Student: The surface this antibody Fv covers is mostly helical, with a few loop residues and many charged side chains. It belongs to a bacterial HTH hxlR-type domain-containing protein.

Target: MGMGENKLPQCGVERFLLLLDGPWATLLVRELLHGPRRFTELRETLAGISAHTLTHRLRRFEAHGLVTRTAYAETPPRVVYELTDLGRSLSDVLNAMNAWGETIPDDRLERL

Starting Fv: VH: QVQLQESGPGLVKPSETLSLTCTVSGFSLKGAKIHWVRQAPGKGLEWLGVIASGGWTHYNTPFTSRLTISVDTSKNQFSLKLSSVTAADTAVYYCARDRFDYFDHWGQGTLVTVSS VL: EIVLTQSPDFQSVTPKEKVTITCRASQSVYSNLHWYQQKPDQSPKLLIKHASNLASGIPSRFSGSGSGTDFTLTINSLEAEDAATYYCQQFLSYPFTFGQGTKLEIK

Predicted starting complex, target first:
Amino acid sequence: MGMGENKLPQCGVERFLLLLDGPWATLLVRELLHGPRRFTELRETLAGISAHTLTHRLRRFEAHGLVTRTAYAETPPRVVYELTDLGRSLSDVLNAMNAWGETIPDDRLERL
Amino acid sequence: QVQLQESGPGLVKPSETLSLTCTVSGFSLKGAKIHWVRQAPGKGLEWLGVIASGGWTHYNTPFTSRLTISVDTSKNQFSLKLSSVTAADTAVYYCARDRFDYFDHWGQGTLVTVSS
Amino acid sequence: EIVLTQSPDFQSVTPKEKVTITCRASQSVYSNLHWYQQKPDQSPKLLIKHASNLASGIPSRFSGSGSGTDFTLTINSLEAEDAATYYCQQFLSYPFTFGQGTKLEIK
């Protein structure tokens, strides 16, 4: 495997998409913005997400340094996920995405 | 079109449980969150807690032992119960819709008086 | 818990004047702050979201500014119907908290 096999994109939007692609990634960040959550709590707020999808997203977020996973020694063990400082820095990006999405009329979305 | 309306008894005796219902319409409950906020007469706004339509809740610290917020999505209803009330719990109680971290619609509020 | 302190608590103002209300957070909330207006016997109404973004249907004489710990709500050329109590609210983290309120009266 050579150094040039997977060249990283120069565009910031493309770099963002390496971390936060697909329909659930930004919504997961949004749910974690306000404090630590357990897996089941995230499923309760991310309506319709499968356990497989949530597990995959959390593993990727942990691997990329967006989320930390902490296991507390309790009975049963308490596992929580929390945004890192890098993860929390997405707050203004999410606010901008929301502001723009709110300008889109329903009839334009219904054509999808 | 978005509407929230609080309802419940206006008078509750000390030590009893205050029970309120917030009936909502005009929006999908999928992924929705509803907050409860109260305001004592002549005082400011106090955040009580939040519920997601999937049942997840978070309560303001002073209320964790007395407050229960619940949802019945089949009835478009959110409920609040506050146990062991005192005169300090006299307030107007509001429910409000969370629109990506801001409260864009509020119910009209319902006054609950705690008195003997 | 993040404490929000508004200033002043009360202000009596003349129509057409510029009014400034401040909100100070006990720790940085970045831009995660909203402003609400509440008229007597009414529910609160969203004015400003995310420190500076005007809510739908709100007149342009209202504006918000600030980030971090210091925020300002400004009313350019006050109108009689602006007599109300104004609240800031942080939404960075639970518990969400409000400032104590600023009551404006018109002379």

Tutor: Every structure and binding change here is a computed prediction, not a measurement. Numbering runs sequentially along each chain, and binder residues are marked heavy or light.

Student: How do heavy R99S and light S93D affect the bound state?

Tutor: Its predicted stability is about the same, so we keep the start. In CDR-H3, heavy S99 trades a salt bridge with target E102 for a backbone hydrogen bond to target R30. In CDR-L3, light 93 goes from grazing target H34 to a salt bridge with target R88. Gains and losses may cancel.

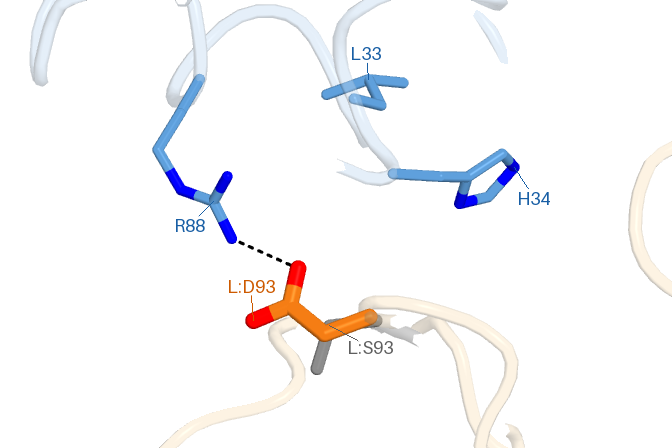
Light S93D near target L33, H34 and R88, with the old side chain gray, the new one orange and target residues blue. Dashes in these pictures mark polar contacts in a single prediction; the discussion ignores those that don't recur across predictions.

Student: True or false: heavy Y102R with light N32T favors binding.

Tutor: False; the pair is predicted to disfavor it. Heavy R102 replaces a hydrogen bond to target E102 with a salt bridge. In CDR-L1, however, light T32 loses asparagine's hydrogen bonds to target S91 and N95, perhaps because threonine is too short. Neither swap is isolated.

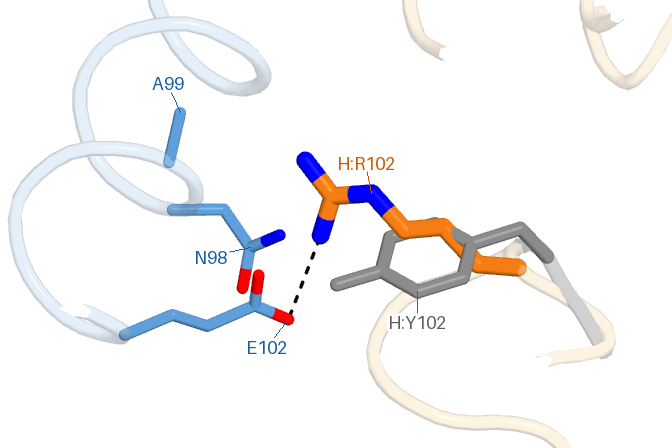
Heavy Y102R near target N98, A99 and E102.

Student: Are heavy W56Y and light S93L likely to hurt the interaction?

Tutor: No, they are expected to help, and both carry forward. In CDR-H2, heavy Y56 keeps tryptophan's packing against target R37, E41 and E44, loses T45, and adds a hydrogen bond to R37. Light L93 rests against target H34, which serine scarcely reaches. Either swap could supply the gain.

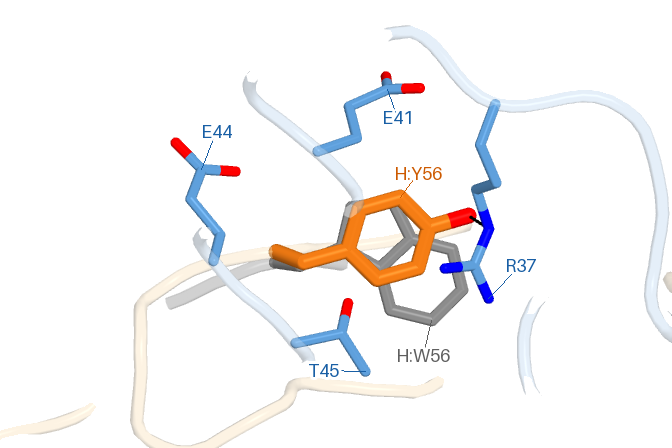
Heavy W56Y near target R37, E41, E44 and T45.

Student: Is the light L93V variant an improvement?

Tutor: No; modelled binding is neither better nor worse, so leucine stays. Both side chains lie against target H34, suggesting that either nonpolar shape covers the ring adequately.

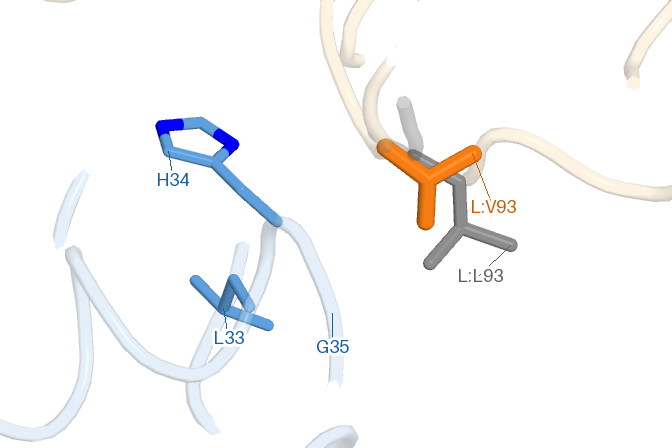
Light L93V near target L33, H34 and G35.

Student: What does light L92Y do to the bound state?

Tutor: It is predicted to stabilise it, and joins the best design so far. Light 92 exchanges a backbone hydrogen bond to target H34 for a hydrogen bond to target R88, plausibly through tyrosine's longer, polar reach. Light Y30 also gains packing against target S89 and D92, and light Y94 hydrogen-bonds to target R37.

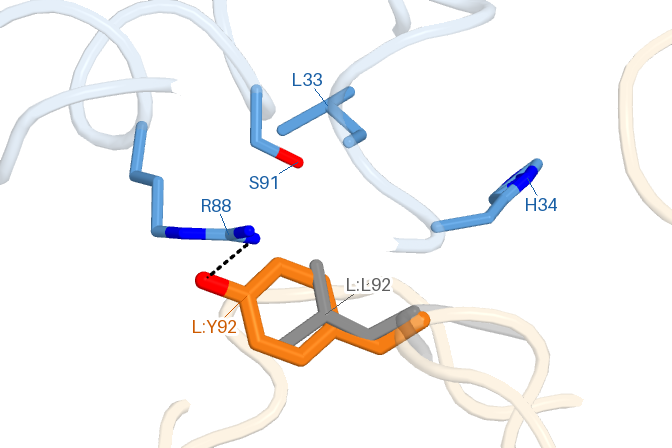
Light L92Y near target L33, H34, R88 and S91.

Student: True or false: heavy Y56F with light Y92L favors binding over the best design so far.

Tutor: False; predicted binding weakens. Heavy F56 lacks the hydroxyl for bonding to target R37, though it adds packing against T45 and a backbone hydrogen bond to E44. Light L92 gives up target R88 and regains its backbone bond to H34. Light Y30 loses target D92, and light Y94 its bond to target R37. Both tyrosines stay.

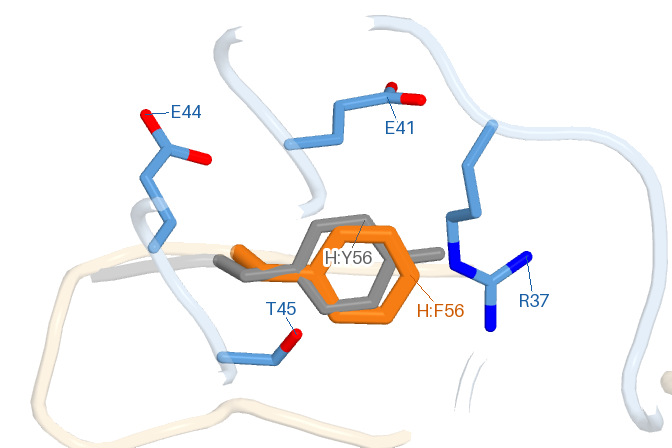
Heavy Y56F near target R37, E41, E44 and T45.

Student: Would heavy G55R, light N32G and light Y94P hurt the interaction?

Tutor: Yes, severely, according to the prediction. The variant cannot be placed reliably, so only the old contacts offer clues. Heavy G55 just brushes target E44, and light N32 bonds to target S91 and N95. Light Y94 bonds to target R37 and holds H34 through packing and a backbone-to-backbone hydrogen bond. Glycine has no side chain and proline no backbone NH, so both light anchors may fail.

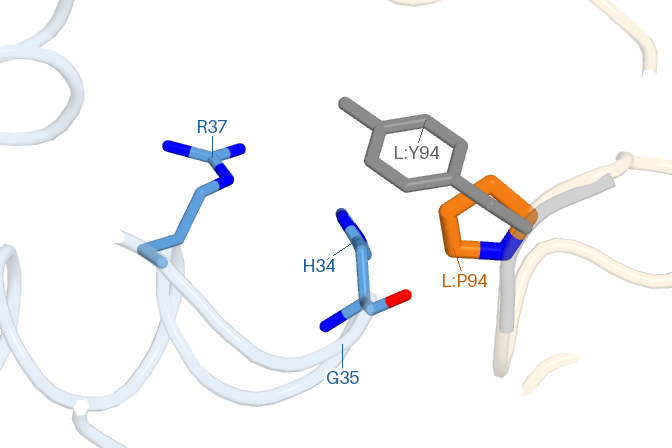
Light Y94P near target H34, G35 and R37, with the variant laid onto the earlier design's pose.

Student: Does combining heavy Y56N, light S31F and light Y92G improve binding?

Tutor: No, it is a large computed regression, and the binder sits differently. Heavy N56 keeps no stable hold on the patch around target R37, and light G92 loses the bond to target R88. Light F31 lies against target S91, L94 and N95, but forfeits serine's hydrogen bonds to D92 and N95. The new packing apparently cannot compensate.

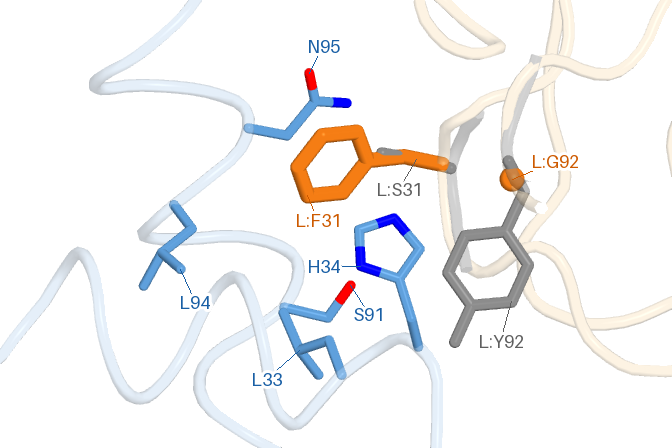
Light S31F and Y92G near target L33, H34, S91, L94 and N95, with the old binder laid onto the new pose.

Student: How would you characterise the effect of heavy Y56F, light F91G and light Y92L on the bound state?

Tutor: The modelled complex is stabilised, and all three carry forward. Heavy F56 trades its hydrogen bond to target R37 for packing against T45. Light G91 gives up most contact with target H34, while light L92 leaves target R88 and settles against L33.

Only light F91G separates this from the earlier heavy Y56F, light Y92L variant, so glycine makes the difference in this setting. Removing the ring may let CDR-L3 seat its leucine better.

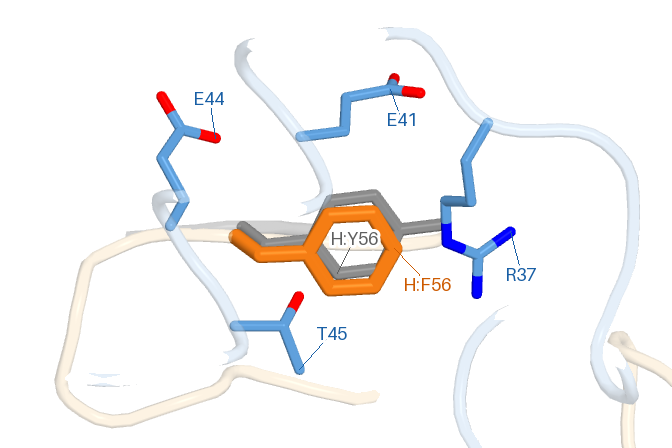
Heavy Y56F beside target R37, E41, E44 and T45.

Student: True or false: heavy F100S with light Y30T favors binding.

Tutor: False; predicted binding is far weaker. Heavy F100 spans target R30, L94 and N98, whereas serine offers just a hydrogen bond to N98. Light T30 bonds to target S91 but loses tyrosine's packing against R88. Nearby, light S31 loses its bond to target N95, and light N32 its bonds to target S91 and N95. One or both rings may brace this polar network.

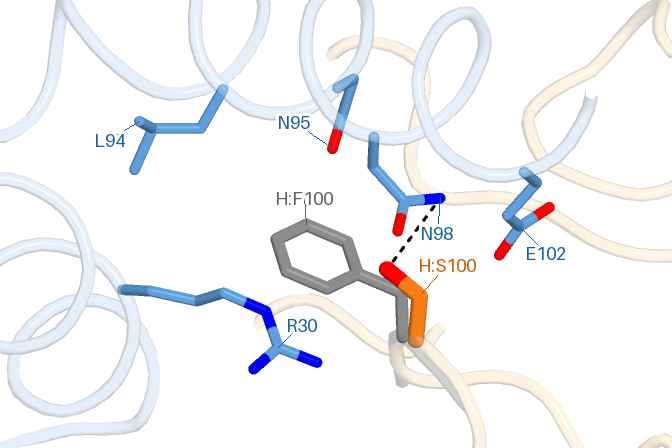
Heavy F100S near target R30, L94, N95, N98 and E102.

Student: Are heavy G31F, F56Y and D98E likely to hurt?

Tutor: Yes, they are expected to weaken binding. Heavy F31 in CDR-H1 gains packing against target A47, and heavy Y56 regains the bond to target R37. But heavy E98 loses aspartate's salt bridge with target R30, and heavy D101 loses its bonds to target R30 and H34. The longer acid may unsettle CDR-H3, though the blame cannot be separated.

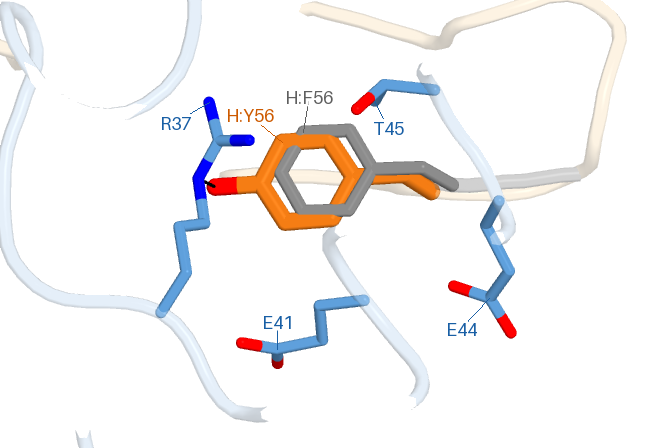
Heavy F56Y near target R37, E41, E44 and T45.

Student: Does light L92W represent an improvement?

Tutor: No, a large predicted regression, with no trustworthy bound structure. Light L92 nestles against target L33, where tryptophan may not fit. Tyrosine helps here alongside light F91, so any limit probably depends on ring size or the surrounding loop.

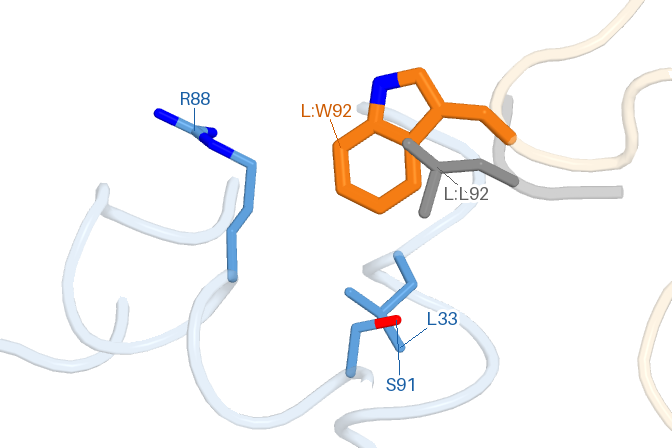
Light L92W near target L33, R88 and S91.

Student: What happens to the bound state with heavy D98Q, heavy F100V and light N32V?

Tutor: It is greatly destabilised in the prediction, and the new contacts are too uncertain to read. Glutamine lacks heavy D98's charge for target R30. The valines lack heavy F100's broad packing face and light N32's ability to bond to target S91 and N95. Any of these could matter.

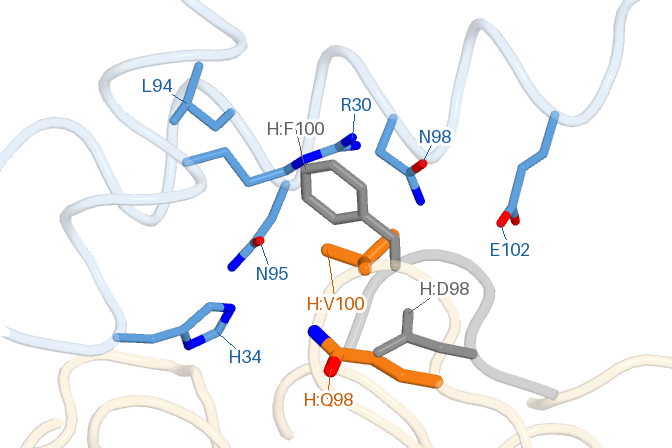
Heavy F100V and D98Q near target R30, H34, L94, N95, N98 and E102.

Student: True or false: heavy D101E favors binding.

Tutor: False; it is computed to disfavor binding. Glutamate keeps the salt bridge with target R30 and the hydrogen bond to H34, and even adds packing, so the contacts do not explain the decline.

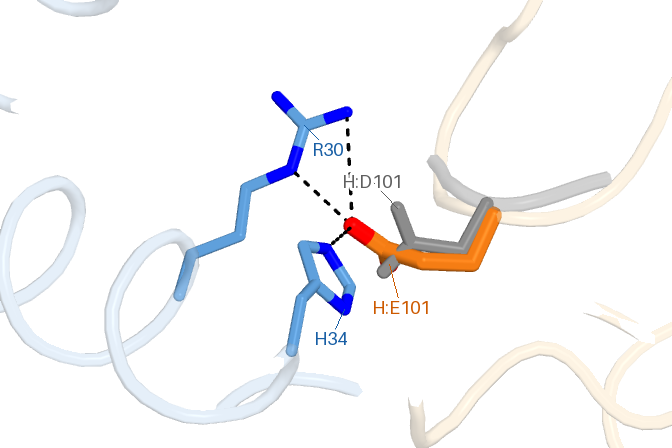
Heavy D101E near target R30 and H34.

Student: Is heavy R99D likely to hurt the interaction?

Tutor: Yes, the prediction is that it hurts. Arginine only skims target R30, while aspartate puts a negative charge near target E102. Heavy D101 also loses its bonds to target R30 and H34, and light L92 leaves target L33. Since serine is tolerated in an earlier paired swap, repulsion seems likelier than a need for arginine.

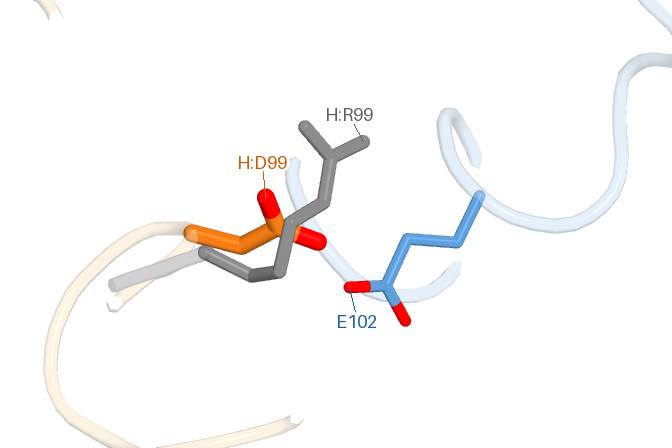
Heavy R99D near target E102.

Student: Is the variant with heavy G54D and light Y94G an improvement?

Tutor: No, modelled binding is far worse, and no dependable pose emerges. Heavy G54 sits at the edge of target E44, which might repel aspartate. Light G94 removes the ring lying against target H34 and R37 and may loosen the loop. Either could be responsible.

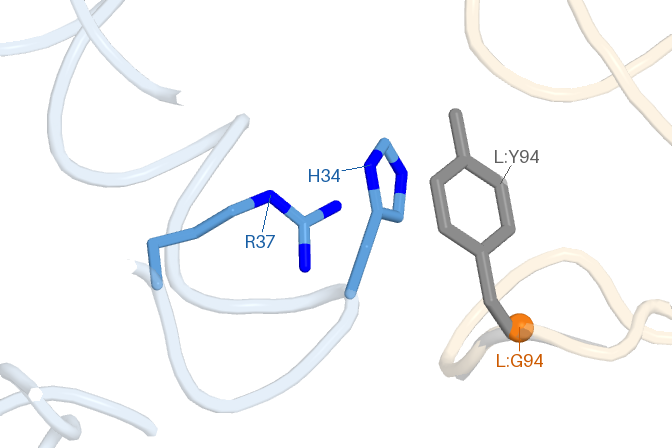
Light Y94G near target H34 and R37, with the variant laid onto the earlier design's pose.

Student: Which design is best overall?

Tutor: The one differing from the start by heavy W56F, light F91G and light S93L, which is predicted to bind far better.

Its sequence: VH: QVQLQESGPGLVKPSETLSLTCTVSGFSLKGAKIHWVRQAPGKGLEWLGVIASGGFTHYNTPFTSRLTISVDTSKNQFSLKLSSVTAADTAVYYCARDRFDYFDHWGQGTLVTVSS VL: EIVLTQSPDFQSVTPKEKVTITCRASQSVYSNLHWYQQKPDQSPKLLIKHASNLASGIPSRFSGSGSGTDFTLTINSLEAEDAATYYCQQGLLYPFTFGQGTKLEIK

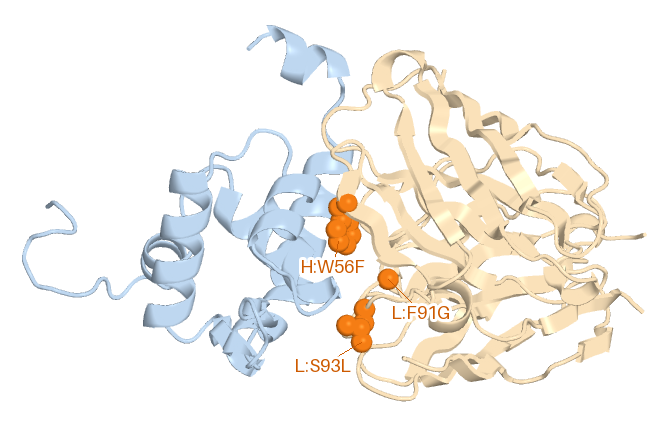
The whole final complex, with the target pale blue, the binder pale orange and side chains that differ from the start as orange spheres.

Student: What does this target want from a binder?

Tutor: The predictions favor aspartates at heavy 98 and 101 facing target R30, with heavy F100 spanning target R30, L94 and N98. They favor an aromatic ring at heavy 56 over target R37, E41, E44 and T45, and small polar side chains, light S31 and N32, bonding to target S91, D92 and N95. Around target L33 and H34, they prefer light G91 paired with L92, leucine or valine at light 93, and light Y94.

They disfavor aspartate at heavy 99, a longer acid at heavy 101 and tryptophan at light 92. Stripping the rings from heavy 100 or light 94, or replacing light N32, also looks risky, though that evidence comes only from combined swaps.